The target is an ArsR family transcriptional regulator from Micrococcales, possibly a single domain of the full protein. Its binding site is helical, with aromatic and aliphatic side chains lying among arginines and lysines.

Target sequence: MPATDELSRVFSALADPTRRDILTRLSHGPISVGELAAPYPISRPAVSQHLGVLESAGLVERTVDAQWRQCSIREEGLDDASAWIAERKAEWNERFDLLEERIREKRRQGATP

The starting design is a three-helix minibinder of 64 residues: SEEEDEKLANEELAELAETFIAETKIFLNPAAQVFLSEEEQEKLGMLLAMAEEVLAELEEEEES

Folding the sequences together gives this model.
């Protein structure tokens, strides 16, 4: 039985375009929940649900101290996913180089019968 | 024989192309694309098309 892990939660959170847009806006600095919700055609509780998914994935954090309720991006939350993707890109590039070389060789042989 | 060597090389190329296609499709997921530049996304499309074309060529050769 596969266990839910932190990486799976990150990729699941990133699969939704609204959540990706929220992260893009938060990359410019903290935003209140009310201000964050204003441009979306969905209810404030629905925005709060998106924020809950992002928070559960470790991508945002909320502060409710003496100031407004603010959301900010938690940049460390992307580190493991970014590293995982970088490793896959490296493996992909190695396989591409091998594939390209083999295709060129195959087509060269076919051109000189 | 030269014919057997060519057949084995073609089988290895087909396997490589199939593996590359499968791995490339992992990057087409919207969540994964968050980590790819536009240039990388365009490269993926071109390389996927090239690999599929080669695989089709090899499959036609084997059936003849």
């Amino acid at each position: 039985m596969p266990a839910t892990d932190e990486l799976s939660r990150v990729f699941s959170a990133l699969a939704d375009p609204t959540r990706r847009d929220i992260l893009t806006r938060l990359s410019h600095g903290p935003i209140s929940v009310g201000e964050l919700a204003a441009p979306y055609p969905i209810s404030r509780p629905a925005v709060s649900q998106h924020l809950g998914v992002l928070e559960s994935a470790g991508l945002v954090e909320r502060t409710v101290d003496a100031q407004w309720r603010q959301c900010s991006i938690r940049e460390e939350g992307l580190d493991d996913a970014s590293a995982w993707i970088a490793e896959r890109k490296a493996e992909w590039n190695e396989r591409f180089d091998l594939l390209e070389e083999r295709i060129r060789e195959k087509r060269r042989q076919g051109a000189t019968p | 024989s030269e014919e057997e060597d060519e057949k084995l090389a073609n089988e290895e190329l087909a396997e490589l192309a199939e593996t590359f296609i499968a791995e490339t499709k992992i990057f087409l997921n919207p969540a994964a694309q968050v980590f790819l530049s536009e240039e990388e996304q365009e490269k993926l499309g071109m390389l996927l098309a090239m690999a599929e074309e080669v695989l089709a060529e090899l499959e036609e050769e084997e059936e003849s």

All structures here are computed, as is every verdict on whether a replacement strengthens, weakens or maintains binding; nothing is measured. Each mutant is made from the best design so far and compared with it.

The first mutant is E12M/V54A/E57D. Binder E12, in helix 1, forms a salt bridge with target R102, while in helix 3, V54 rests on target I103 and E57 pairs with target R107. The combination is expected to reduce affinity. The mutant cannot be placed reliably on the target, so its contacts are unknown. Removing one charge and shortening two contacting side chains may weaken this end of the interface, but no single replacement can be blamed.

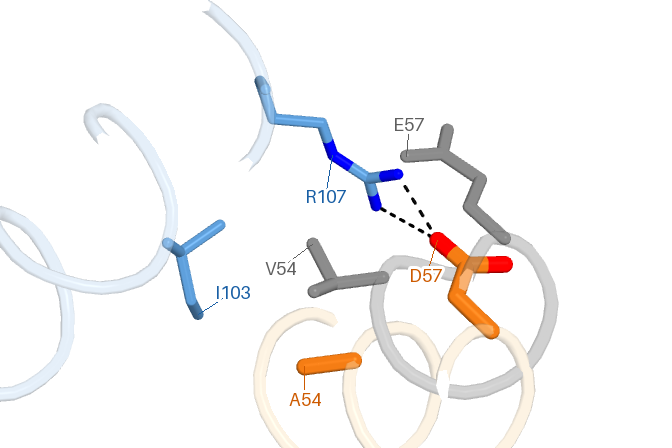
V54A and E57D beside target I103 and R107, with old side chains in gray, new ones in orange and target residues in blue. Dashes in these pictures mark polar contacts in a single prediction; the text counts only contacts that most of the models share.

F20R replaces a helix 1 phenylalanine that lies against target W92, R95, F96 and L99. Reduced affinity is predicted, again without a trustworthy model of the complex. In this background, the binder may have nothing to offset the cost of putting a charge in a largely nonpolar patch.

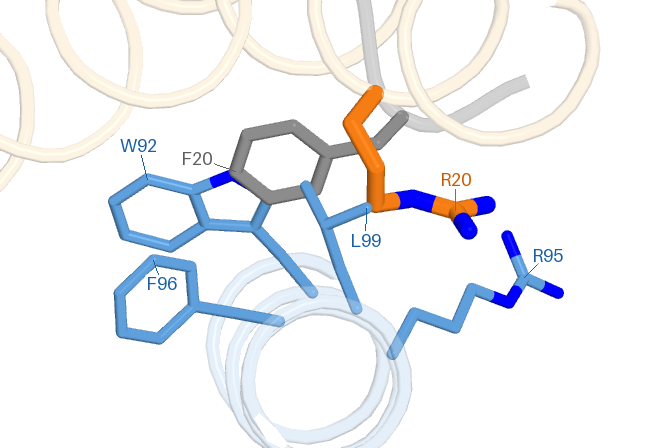
F20R with target W92, R95, F96 and L99.

A32V enlarges a helix 2 alanine that only grazes target F11 and I85. This replacement is expected to enhance affinity greatly. Valine packs against both residues, and its two extra methyl groups probably fill hydrophobic space that alanine leaves empty. The gain comes even though binder E12, L13 and M50 lose contact with target R102, K106 and I103, respectively. A32V is carried forward.

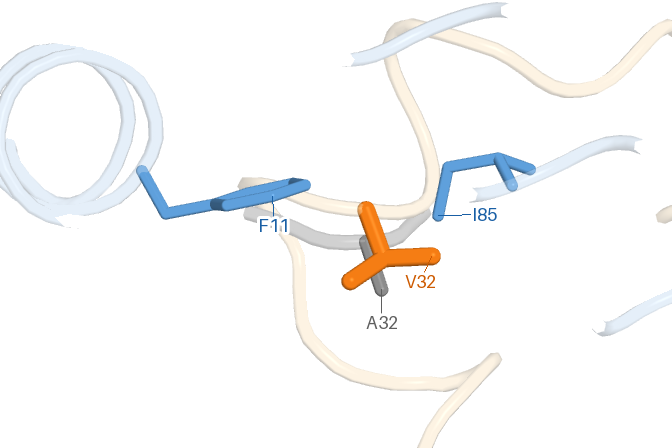
A32V with target F11 and I85.

F27Y adds a hydroxyl to a helix 1 ring that touches target R88, K89 and W92. Affinity is expected to fall sharply, so F27 stays. Tyrosine keeps target R88 and W92 but exchanges K89 for I85. Target W92 also loses its packing with binder F20 and its hydrogen bond with binder T24. Accommodating the hydroxyl may disturb the fit around this tryptophan by more than new contacts farther along the site can repay.

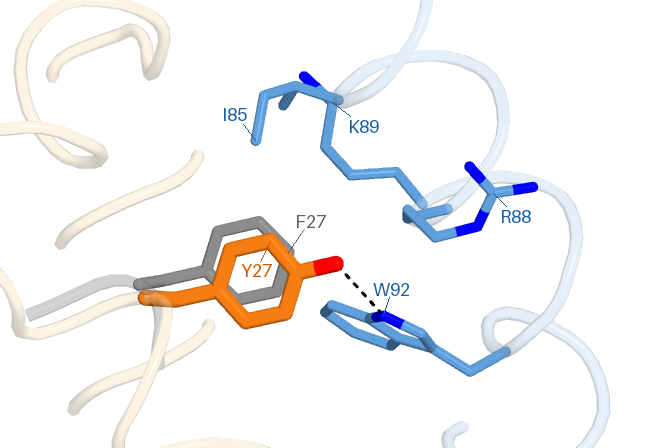
F27Y with target I85, R88, K89 and W92.

L47R changes a helix 3 leucine that sits on target W92 and F96. The prediction is for enhanced affinity. Arginine retains both contacts and hydrogen-bonds to target N93, while binder K43 gives up its own contacts with N93 and W92. The position seems to suit a long side chain whose carbon stem covers the rings while its tip reaches a polar partner. The best design so far now carries A32V/L47R.

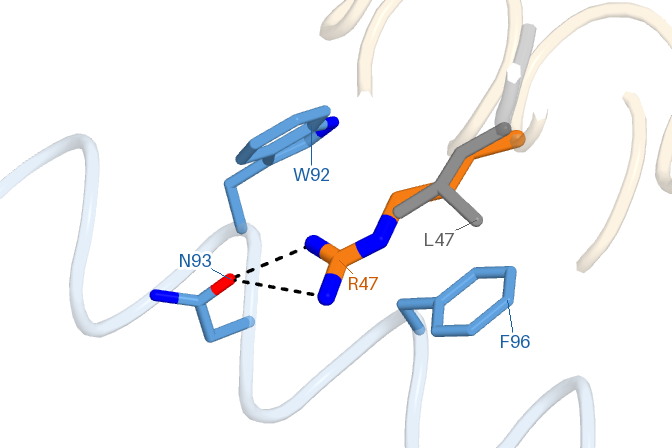
L47R with target W92, N93 and F96.

F20R returns in this new background, where binder F20 still meets target W92, R95, F96 and L99. This time affinity is expected to stay about the same. The new arginine loses W92 and keeps the others, although its charge lies near that of target R95. Meanwhile, binder R47 gains salt bridges to target D97 and E100, and binder K43 regains its hydrogen bond to target N93. These may offset the cost, which would explain why the same replacement fares worse in the starting design. F20 is retained.

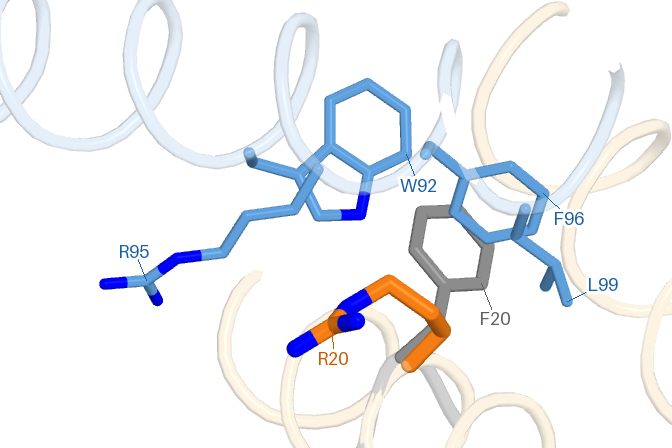
F20R in the A32V/L47R background, with target W92, R95, F96 and L99.

L13I/F35M/E57R alters every helix. Binder L13 touches target R102 and K106, binder F35 nestles among target F11, L14, L78, A81, S82 and I85, and binder E57 pairs with target R107. Together the replacements are expected to reduce affinity, and none is kept. Isoleucine adds target I103, but methionine loses L78, A81 and S82, and the arginine finds no lasting partner. A less well filled pocket and the broken salt bridge are both plausible causes.

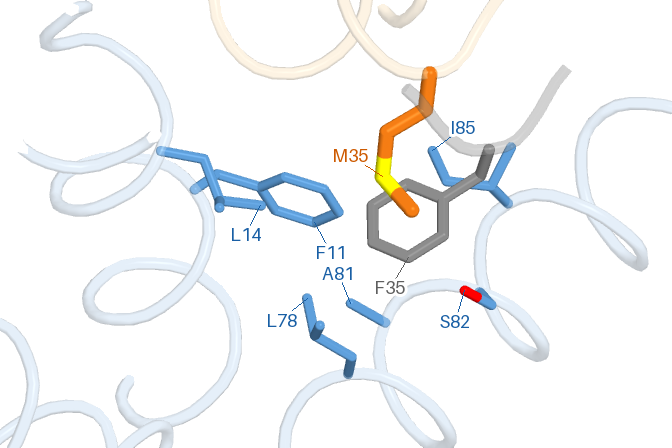
F35M with target F11, L14, L78, A81, S82 and I85.

In L13Y/I26L/L44V, binder L13 starts against target R102 and K106, binder I26 has no consistent contact, and binder L44 leans on target W92. This mutant is expected to enhance affinity. Tyrosine spans target L99, R102, I103 and K106, leucine reaches target W84 and R88, and valine still touches W92. Broader packing along helix 1 probably outweighs the loss of the salt bridge from binder E57 to target R107, though the individual contributions cannot be separated. All three replacements join the best design so far.

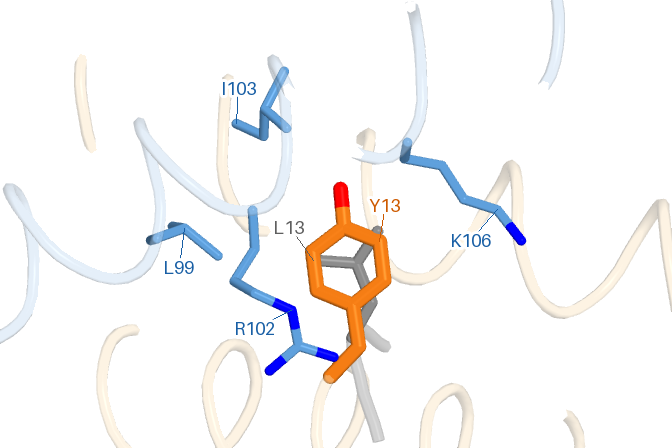
L13Y with target L99, R102, I103 and K106.

F20M/L26Y/A51I changes the binder ring lying on target W92, R95, F96 and L99, the leucine on target W84 and R88, and a helix 3 alanine that just brushes target L99. Predicted affinity drops, and the mutant is set aside. Isoleucine gains packing against target F96 and L99, but methionine loses W92 and tyrosine loses R88. Binder V32 also parts from target F11. The added bulk on helix 3 apparently does not make up for looser packing elsewhere.

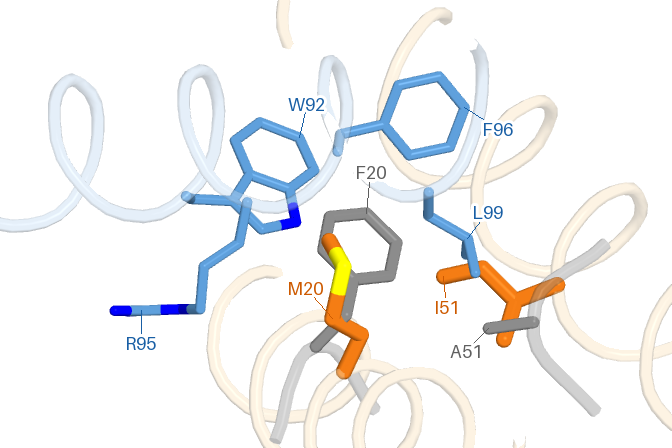
F20M and A51I with target W92, R95, F96 and L99.

E40D shortens a helix 3 glutamate that both packs against target K89 and forms a salt bridge with it. Little change in affinity is expected. Aspartate preserves both interactions, perhaps because the flexible lysine adjusts to the shorter reach. The design keeps E40.

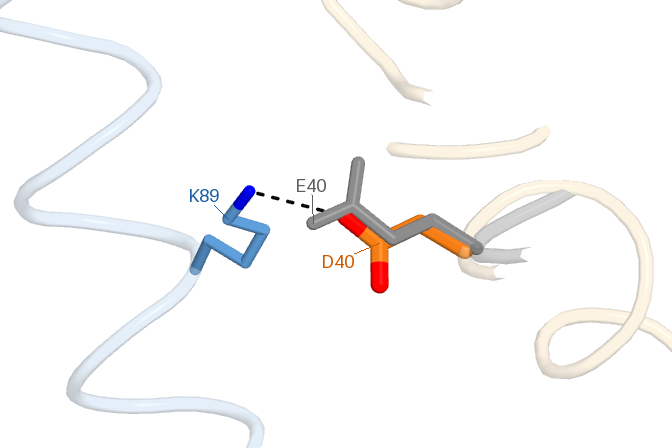
E40D with target K89.

F27L puts an aliphatic side chain in place of the ring that contacts target R88, K89 and W92. It is expected to reduce affinity and is not adopted. Leucine reaches only W92, and the neighbouring binder L26 loses hold of target W84 and R88. Taken with F27Y, this suggests that the position needs the reach of an aromatic ring without a polar tip.

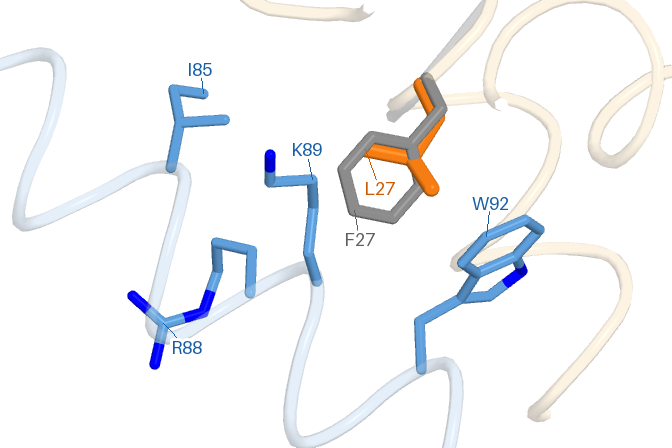
F27L with target I85, R88, K89 and W92.

L26F/V34L/A51V enlarges three binder residues: L26 on target W84 and R88, V34 on target R20, and A51 at the fringe of target L99. A reduction in affinity is predicted, so the best design so far stands. Phenylalanine trades target R88 for I85, leucine adds target L14, and valine meets target F96 and L99. Elsewhere, binder N10 and Y13 both lose target K106, and binder T24 no longer packs against target W92. The larger side chains may shift the binder enough to spoil existing contacts.

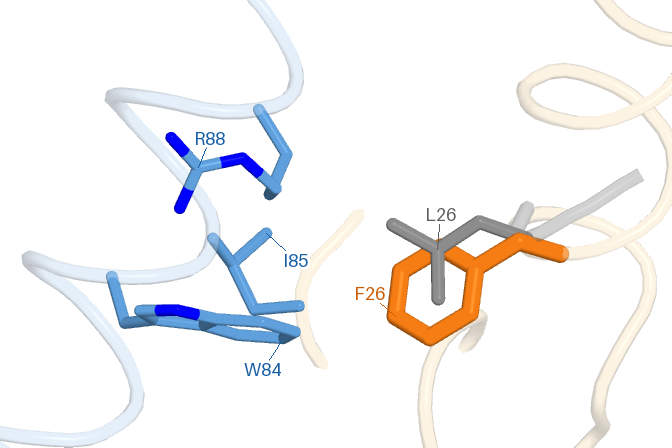
L26F with target W84, I85 and R88.

F35L changes only the helix 2 phenylalanine surrounded by target F11, L14, L78, A81, S82 and I85. The replacement is expected to reduce affinity. Leucine holds on to F11, A81 and I85 but misses the rest. With no contacts changing elsewhere, incomplete filling of this pocket is the likely reason, and F35 remains.

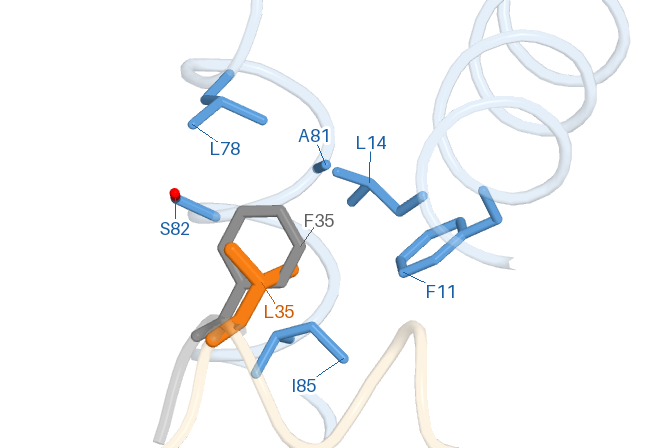
F35L with target F11, L14, L78, A81, S82 and I85.

L16Q introduces an amide where a helix 1 leucine lies along target R95, L98 and L99. Modelled affinity is essentially unchanged. Of that packing, glutamine keeps only L99, but it adds a hydrogen bond to target R102, which may be a roughly even exchange. L16 stays in place.

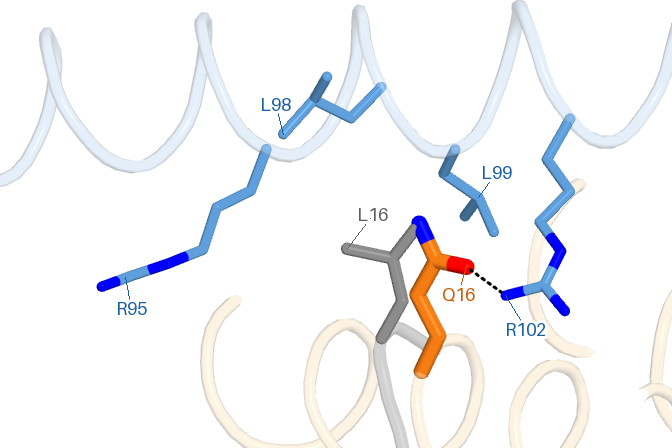
L16Q with target R95, L98, L99 and R102.

L58Q makes the same swap near the end of helix 3, where the leucine now has only glancing contact with target K106. Affinity is expected to hold steady. Glutamine is just as marginal a partner for the lysine, suggesting that this position contributes little. The replacement is not carried forward.

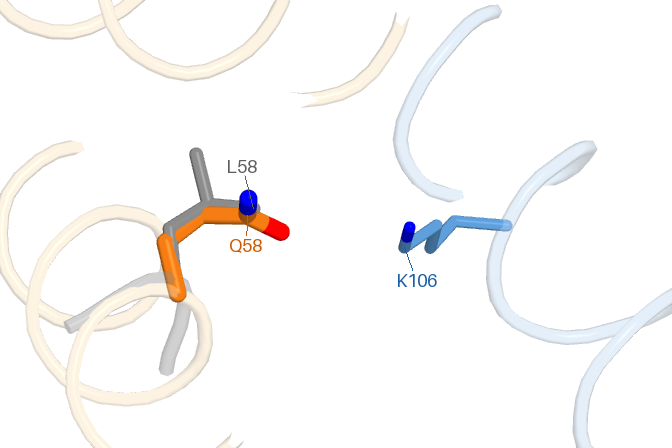
L58Q with target K106.

L36N replaces a leucine that rests against target K89 from the loop between binder helices 2 and 3. It is expected to reduce affinity greatly, and L36 is kept. Both the asparagine and the backbone of binder F35 form hydrogen bonds to K89, but binder E40, V34 and Y13 lose their packing against target K89, R20 and K106, respectively. Leucine may help seat the loop against the lysine's carbon chain, a role that hydrogen bonds competing with water would fill poorly.

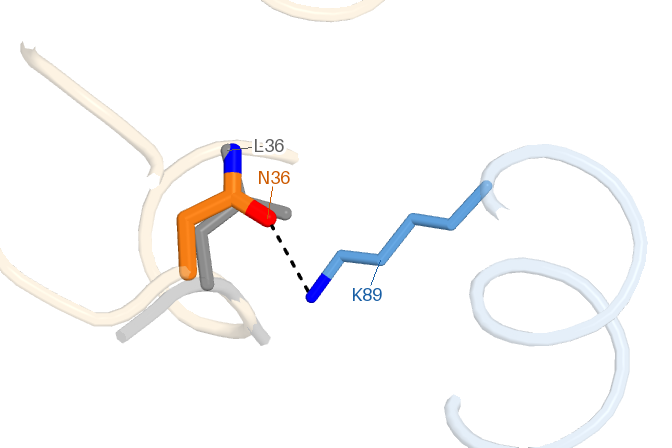
L36N with target K89.

The best design overall is L13Y/I26L/A32V/L44V/L47R, which has a confidently modelled interface and is expected to have much higher affinity than the starting design. Its sequence is: SEEEDEKLANEEYAELAETFIAETKLFLNPAVQVFLSEEEQEKVGMRLAMAEEVLAELEEEEES

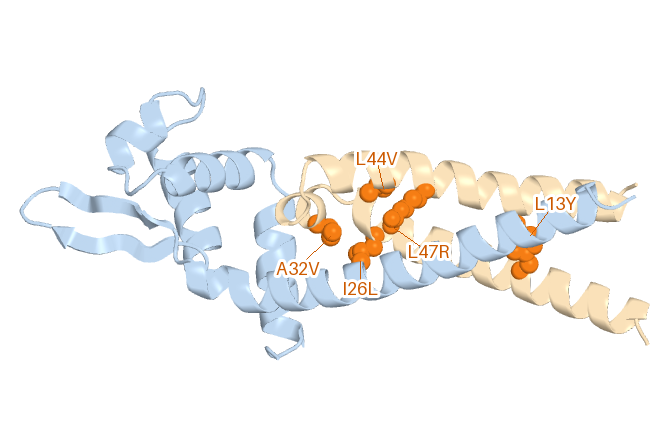
The whole final complex, with the target in pale blue, the binder in pale orange and the side chains of L13Y/I26L/A32V/L44V/L47R as orange spheres.

For this target, the predictions favor closely fitted nonpolar packing from helix 2 and the loop after it. That means valine at binder position 32 against target F11 and I85, phenylalanine at 35 in the adjoining pocket, and leucine at 36 against target K89. Around target W92, they favor phenylalanine at binder position 27 and arginine at 47, which combines packing with a hydrogen bond to target N93. Phenylalanine is the dependable choice at binder position 20, where tolerance of arginine depends on the background. Binder Y13, L26 and V44 are favored as a set, extending coverage toward target I103 and W84.

There is more freedom at binder positions 16 and 58, which accept glutamine, and at 40, which accepts either acid. The predictions argue against a hydroxyl at binder position 27, a smaller side chain at 27 or 35, and asparagine at 36. They also disfavor both combinations that pair an aromatic residue at 26 with a larger one at 51, where new contacts come at the expense of established packing.